# Design review: a nanobody against prefoldin subunit 4

The site on prefoldin subunit 4 from Metakinetoplastina posed a problem of mixed chemistry. Its helices placed methionine, leucine and small residues beside arginines, lysine and glutamates, so a binder had to cover nonpolar surface while accommodating charges of both signs. Every structure and binding outcome described here came from computation, with nothing measured.

Target sequence: MASKKDTTPIDVTWEDQRGLCTFGRMHRRFQEIDAEIRRRDTDIEKLTDAADEIIIADDVKYVFGESFITLDCDDVSTLIETKKASLEAEAQALRQEKEGLEKAMAGLKSVLYAKFGSQVYLESE

Starting nanobody (VHH): QVQLQESGGGLVQPGGSLRLSCAASGSLSSIDMMGWYRQPPGKQREWVATIVTARFTEYADSVKGRFAISRDNAKNTVYLQMNDLKPEDTAVYYCNALRSNGFSWGQGTQVTVSS

Numbering ran sequentially along each chain, without an antibody scheme. At the start, the binder's framework lay against target W14 and R18, CDR1 reached target T22, K103, A104 and L108, CDR2 covered target T22 to R29, E97 and L101, and CDR3 met target E15 and L108. Each mutant was compared with the parent sequence, meaning the best design up to that point. All replacements were in the binder.

## F56P/E58S

In CDR2, F56 rested on target R25, M26, R29 and L101, while E58 hydrogen-bonded to target T22 and formed a salt bridge with R25. Frankly, the F56P/E58S mutant looked like a large step backward in predicted binding. It could not be placed reliably on the target. Losing an aromatic ring and an acid together probably removed much of the loop's grip, and proline may also have strained the backbone.

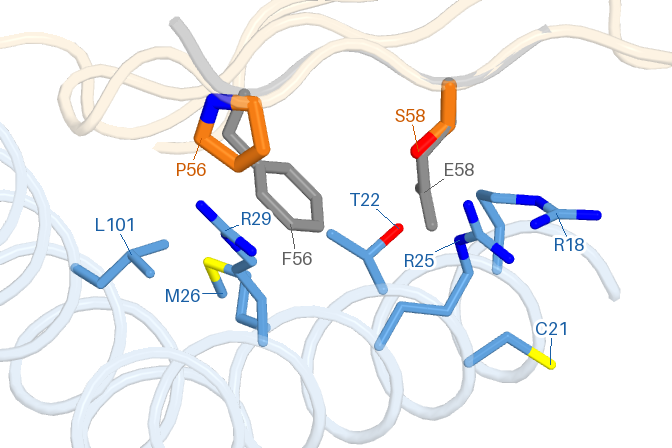
F56P/E58S is overlaid on the parent pose near target T22, R25, M26, R29 and L101, with old side chains gray, new ones orange and target residues blue. Throughout, dashed lines are the polar contacts of just the one model drawn; the text goes by what most predictions agree on, which may be fewer bonds.

## M33Y

M33 in CDR1 lay against target T22 and L108. M33Y left the binder's predicted hold about as it was. Tyrosine kept target T22 and exchanged L108 for M26, apparently an even trade of nonpolar contact. The parent sequence kept methionine.

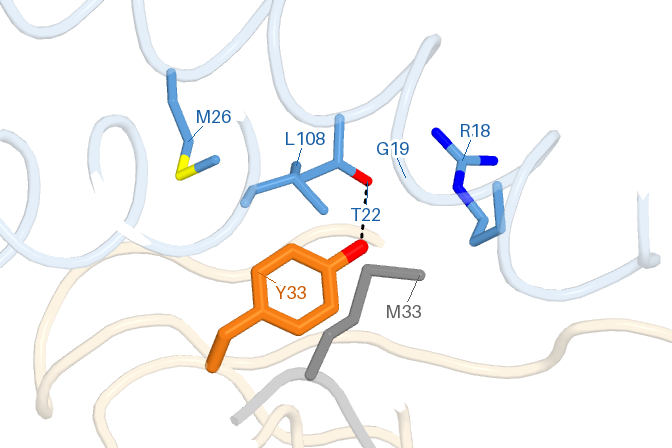
M33Y is shown near target T22, M26 and L108.

## V52S/E58Q/S100K

V52 in CDR2 contacted target M26, E58 paired with target R25, and S100 in CDR3 grazed target V111. The thing to know about V52S/E58Q/S100K was that it greatly weakened the modelled interaction. No dependable pose emerged. Glutamine kept glutamate's shape without its charge, so the missing salt bridge was one suspect, alongside the loss of nonpolar surface at 52 and the added lysine.

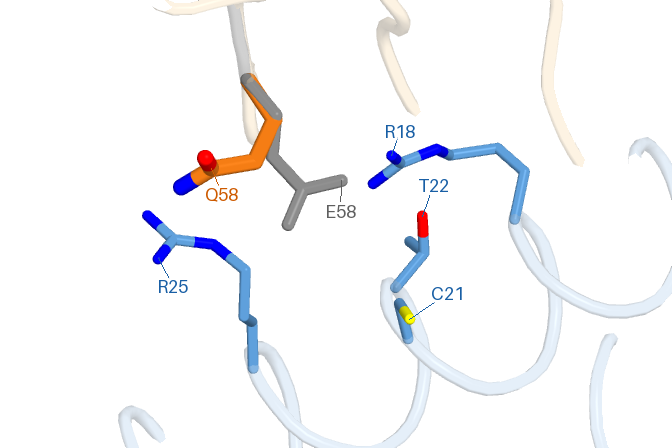
E58Q is overlaid on the parent pose beside target R18, T22 and R25.

## T53I/L98F/S100F

T53 in CDR2 and S100 in CDR3 only brushed target G100 and V111, respectively, while L98 in CDR3 sat on target L108. Computed against the parent sequence, T53I/L98F/S100F was strongly negative for binding. Its placement was uncertain. All the new side chains were larger, which suggested crowding without identifying where.

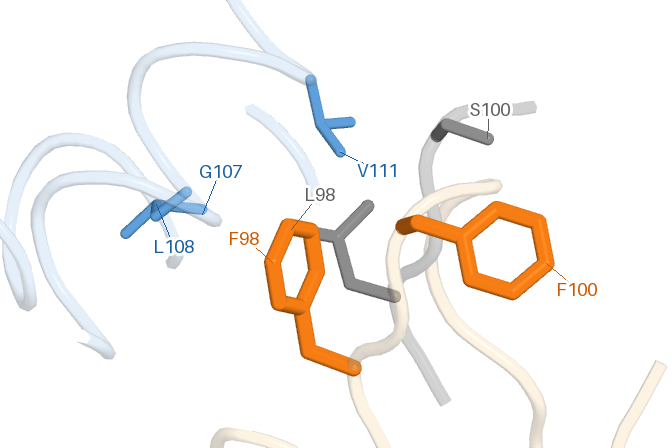
L98F and S100F are shown with target G107, L108 and V111.

## D32Q/F56W/E58D

D32 in CDR1 had no lasting contact, F56 covered the patch around target M26, and E58 engaged target T22 and R25. The D32Q/F56W/E58D mutant looked like an improvement in predicted binding and became the parent sequence.

Q32 settled against target K103 and A104, and W56 covered the same residues as phenylalanine. D58 gave up target T22 but kept the salt bridge to R25. Binder V52 also gained target A104, and binder R55 gained A93. Glutamine's longer reach and tryptophan's broader ring were both plausible contributors, but their effects could not be separated.

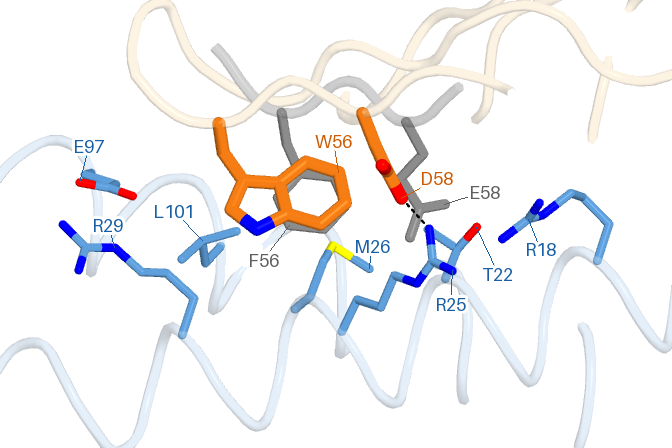
F56W and E58D are shown among target T22, R25, M26, R29 and L101.

## A54P/G102D

A54 in CDR2 made no persistent contact, and G102 in CDR3 skimmed target V111. A54P/G102D left the predicted hold tighter, and both replacements were carried forward.

Neither new residue added a contact itself. Elsewhere, binder Q32 gained a hydrogen bond to the backbone of target K103, binder M33 reached target M26, and binder N101 met target S110. Introducing proline and removing glycine both restrict a backbone, so the loops may have been better organized for binding.

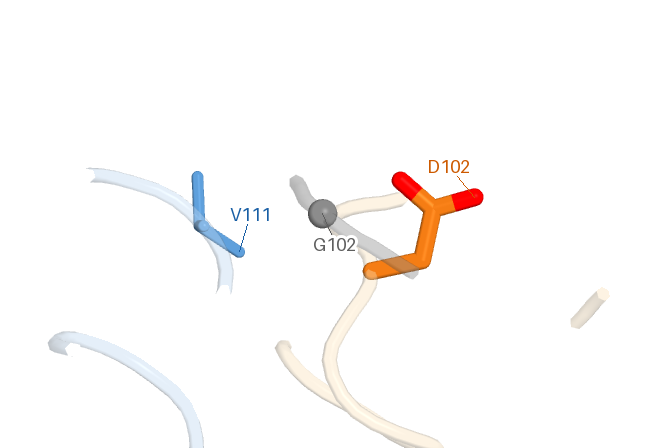
G102D is shown next to target V111.

## V52F/R55V

V52 now nestled against target M26, L101 and A104. R55, also in CDR2, formed salt bridges with target E90 and E97, despite the like charge of target R29 nearby. V52F/R55V sharply weakened the predicted interaction, and no trustworthy pose was found. Phenylalanine may have overfilled valine's space, while valine at 55 could not pair with the glutamates.

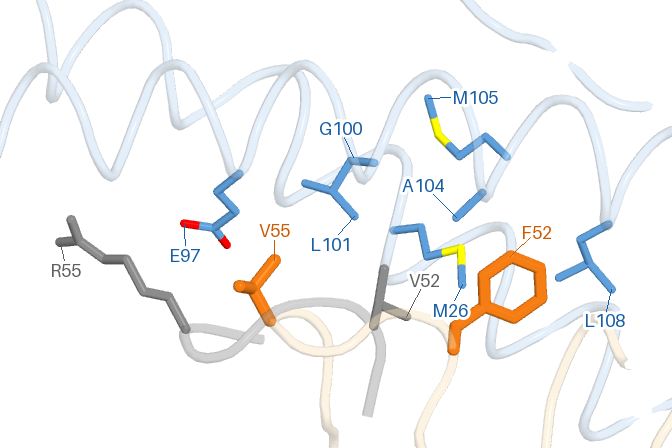
V52F/R55V is shown with target M26, E97, L101 and A104.

## R55N/D58E/F103Y

R55 paired with target E90 and E97, D58 with target R25, and F103 in CDR3 now lay on target L108 and V111. Against the parent sequence, R55N/D58E/F103Y computed as negative for binding.

N55 lost steady contact, and Y103 moved to target E15, hydrogen-bonding to its backbone. E58 kept target R25 and regained T22. These polar contacts apparently did not repay the loss of arginine's salt bridges and phenylalanine's nonpolar packing.

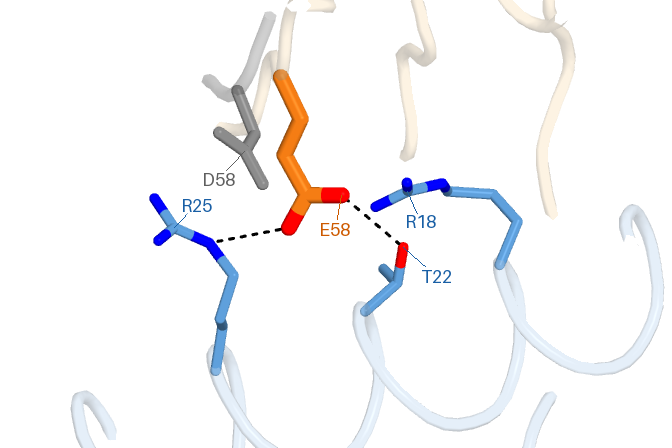
D58E is shown beside target R18, T22 and R25.

## V52H/L98W

V52 touched target M26, L101 and A104, and L98 touched target G107 and L108. The V52H/L98W mutant looked like a major setback in predicted binding, with no well-defined pose. Glycine and alanine let a partner approach a helix closely, and rigid rings may have prevented that approach at either position.

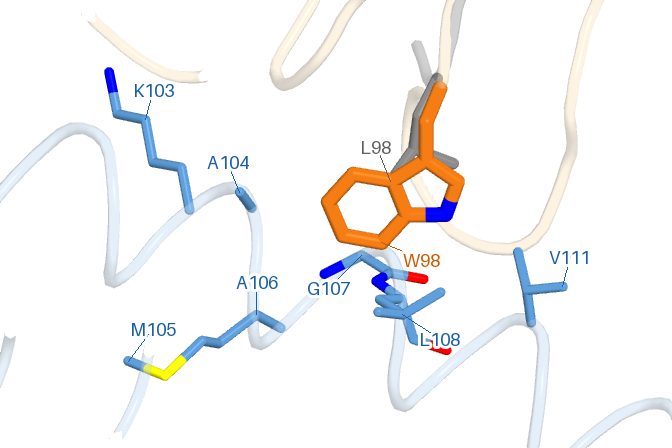
L98W is overlaid on the parent pose near target A104, G107, L108 and V111.

## Q32N/W56F

Q32 hydrogen-bonded to the backbone of target K103, and W56 spanned target T22, R25, M26, R29 and L101. Q32N/W56F left the modelled hold looser.

N32 still touched target K103 and A104 but lacked the hydrogen bond, perhaps because it was too short. F56 kept most of the patch but lost target T22. Either reduction in size could have been responsible.

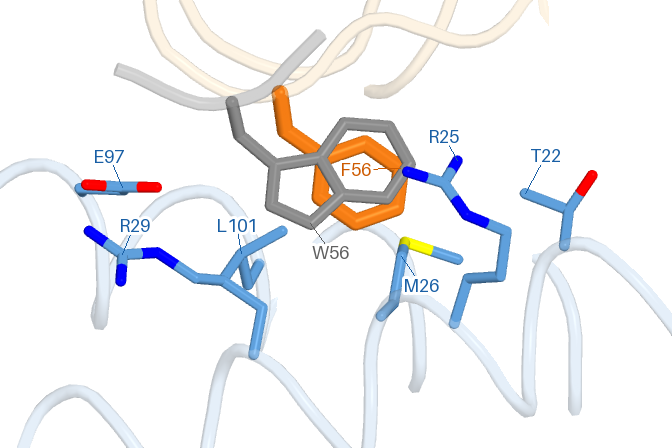
W56F is shown with target T22, R25, M26, R29 and L101.

## N101Y/F103H

In CDR3, N101 contacted target S110, and F103 contacted target L108 and V111. The main point about N101Y/F103H was that it greatly weakened the predicted interaction.

The binder shifted, leaving Y101 just within reach of target K115 and H103 against target E15. Binder Q32 lost its hydrogen bond. Histidine was probably a poorer partner for the nonpolar patch, although tyrosine's bulk could also have displaced the loop.

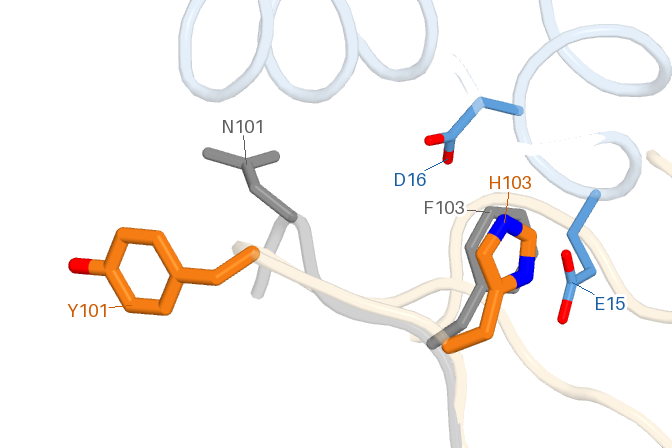
N101Y/F103H is shown near target E15 and D16, with the parent binder overlaid on the new pose.

## R55F

R55 lay along target E97 and paired with both it and E90. Computed against the parent sequence, R55F was strongly negative for binding.

F55 touched only target G100, and the pose shifted, separating binder Q32 from target K103 and binder M33 from target M26. This single replacement tied the loss to position 55. Arginine's salt bridges likely helped position the whole binder, outweighing any repulsion from target R29.

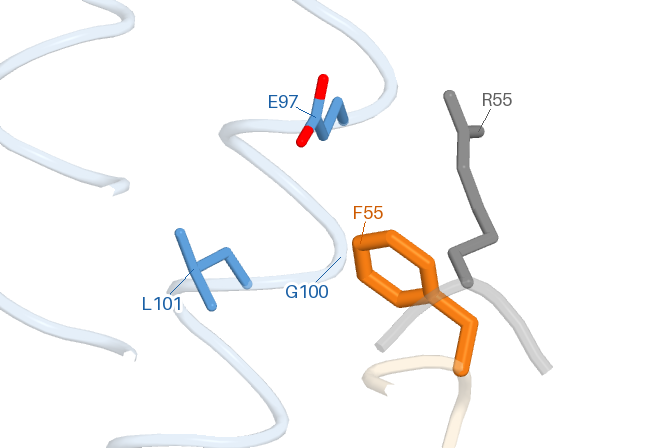
R55F is shown near target E97, G100 and L101, with the parent binder overlaid on the new pose.

## R55M/L98M

R55 engaged the target glutamates, and L98 rested on target G107 and L108. The R55M/L98M mutant looked like a step backward in predicted binding.

The pose moved again. M55 found no stable partner, while M98 spread over target L108, V111 and L112. Methionine offered a long, flexible chain but no charge, and the wider packing at 98 apparently could not compensate.

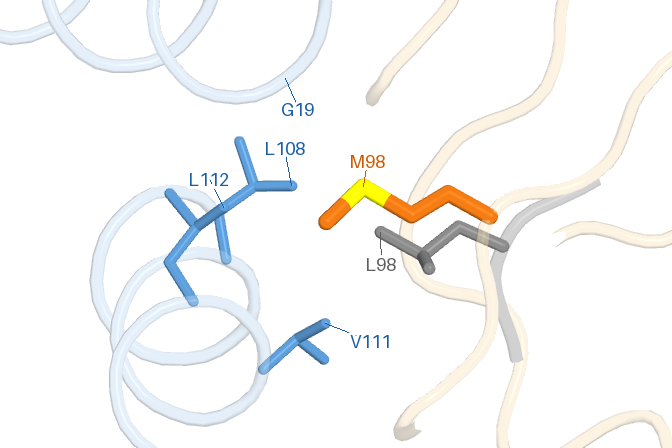
L98M is shown with target L108, V111 and L112, with the parent binder overlaid on the new pose.

## T57I/D58E/F103M

T57 in CDR2 had no steady partner, D58 paired with target R25, and F103 covered target L108 and V111. T57I/D58E/F103M loosened the predicted hold.

E58 formed salt bridges with target R18 and R25, but neither I57 nor M103 held a contact. Losing the ring's packing at 103 was a plausible cause, and the added charge pairing did not rescue the combination.

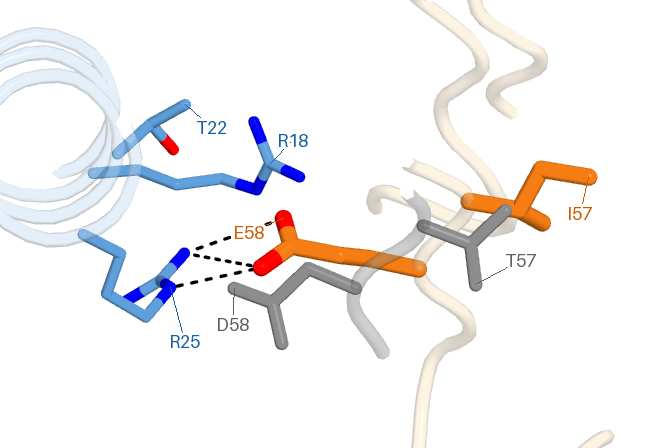
D58E and T57I are shown near target R18, T22 and R25.

## T53P

T53 by now lay against target E97 and G100. The thing to know about T53P was that it strengthened the modelled interaction, making this mutant the parent sequence.

P53 itself only grazed target G100. However, binder V52 gained that residue while giving up target M26, and binder P54 came to rest on target Q96 and E97. The consecutive prolines probably fixed CDR2 in a shape that suited this helix.

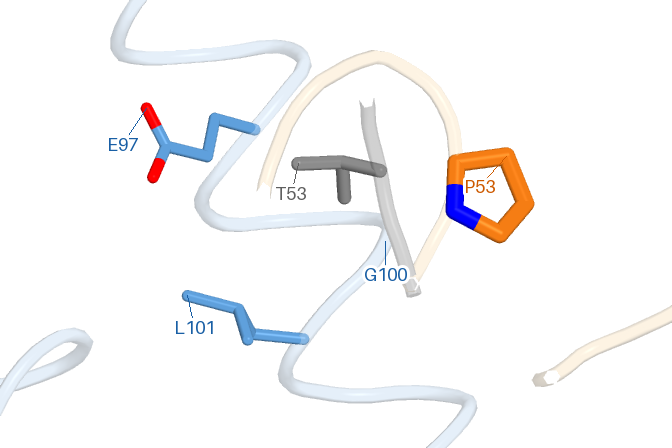
T53P is shown beside target E97, G100 and L101.

## R55K/L98D

R55 contacted target A93 and paired with E90 and E97, while L98 covered target G107 and L108. Against the parent sequence, R55K/L98D computed as heavily negative for binding.

K55 retained only a glancing contact with target E97, and D98 had no lasting partner. Lysine may have lacked the reach and broad hydrogen-bonding group of arginine. However, placing an acid against a nonpolar patch could also have explained the loss.

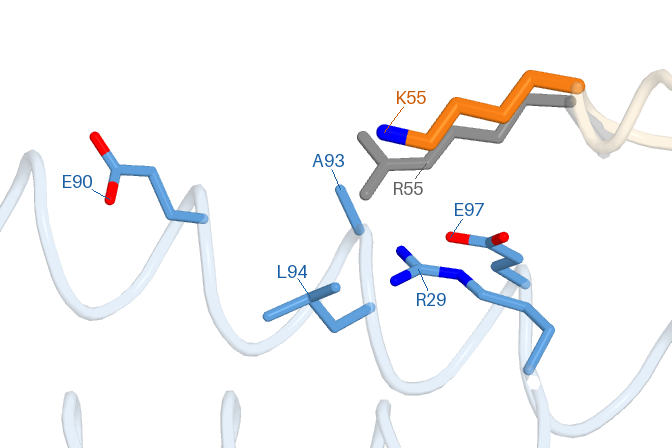
R55K is shown with target R29, E90, A93 and E97.

## V52N

V52 fitted against target G100, L101 and A104. The V52N mutant looked like a large step backward in predicted binding.

N52 touched target M26 and hydrogen-bonded to the backbone of G100, but lost L101 and A104. With little change in size, the likely cost was partly burying a polar amide where valine had supplied nonpolar packing.

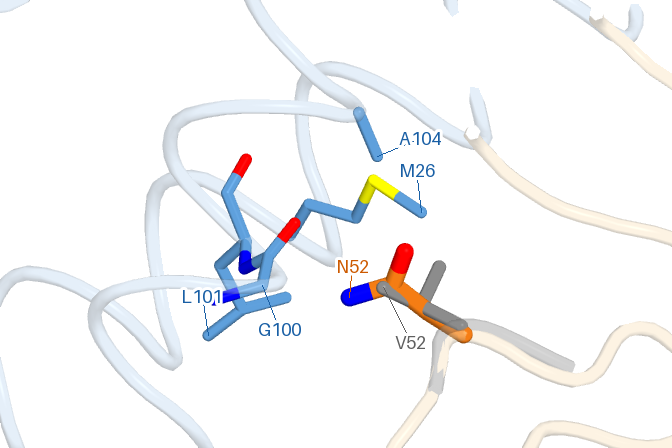
V52N is shown among target M26, G100, L101 and A104.

## D58Y

D58 lay against target R25 in a salt bridge. D58Y left the predicted hold far looser, and the complex could not be modelled with confidence. Tyrosine removed the charge and added bulk. Together with the mutants carrying serine or glutamine here, this suggested that the position needed an acid.

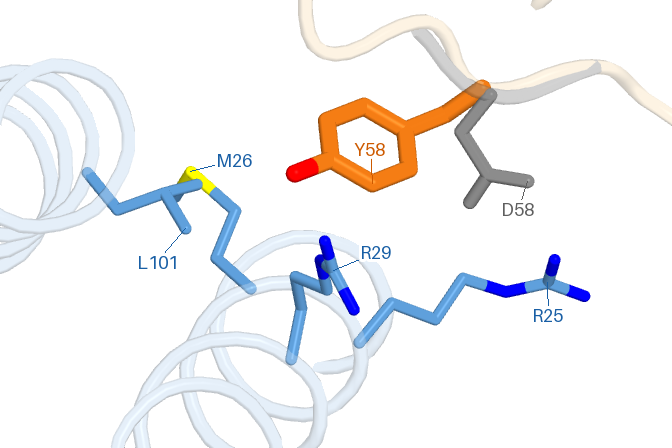
D58Y is overlaid on the parent pose near target R25, M26, R29 and L101.

## W56L

W56 stretched across target R25, M26, R29, E97 and L101. W56L severely weakened the predicted interaction.

L56 reached only target R25 and M26, and binder V52 slipped off target G100 and A104. Being hydrophobic was apparently not enough, since leucine lacked the broad, flat face needed to span both helices and lie against the arginines.

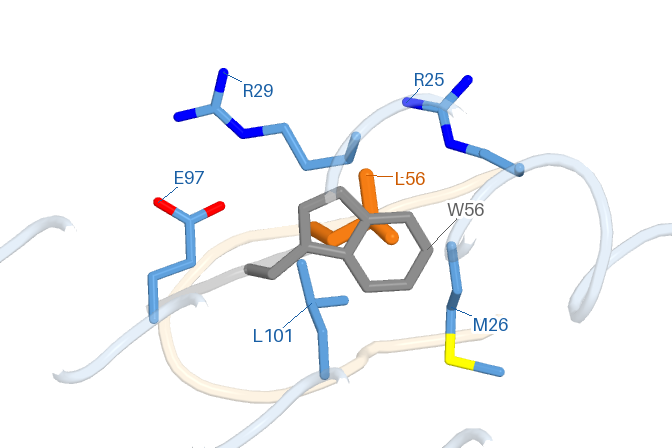
W56L is shown with target R25, M26, R29, E97 and L101.

## The resulting design

The best design was the T53P mutant, carrying D32Q/T53P/A54P/F56W/E58D/G102D relative to the start. Its predicted binding was far better than the starting nanobody's, and its interface was modelled with confidence.

Final sequence: QVQLQESGGGLVQPGGSLRLSCAASGSLSSIQMMGWYRQPPGKQREWVATIVPPRWTDYADSVKGRFAISRDNAKNTVYLQMNDLKPEDTAVYYCNALRSNDFSWGQGTQVTVSS

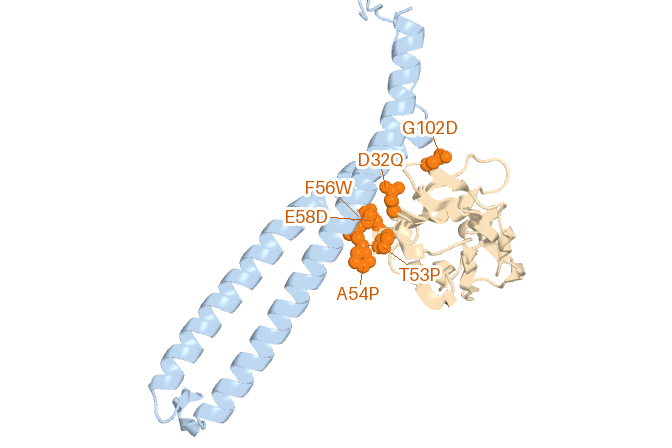
The whole final complex is shown with the target pale blue, the binder pale orange and side chains that differ from the start as orange spheres.

## What this target wanted from a binder

The predictions put CDR2 at the center of the interface. They favored a small nonpolar valine at 52 against target G100, L101 and A104, and arginine at 55 for target E90 and E97. They also favored a broad aromatic at 56, with tryptophan in the best design, and an acid at 58 facing target R25. Proline at 53 helped, probably by shaping the loop, and proline at 54 arrived in a favorable pair with G102D.

Around that core, the favored design used Q32 to reach the backbone of target K103, and M33, L98 and F103 to cover the nonpolar surface around target L108. Tyrosine was tolerated at 33. The preferences at 32, 98 and 103 were less certain because they rested on combined replacements. Binder Q44, R45 and W47 supplied framework contacts to target W14 and R18 and were never varied.

The predictions argued against removing the charge at 55 or 58, making 52 polar, or giving up the ring at 56. Mutants with rings at 52 or 98 also fared badly, though always alongside other changes. New hydrogen bonds or salt bridges did not rescue designs that surrendered close nonpolar packing.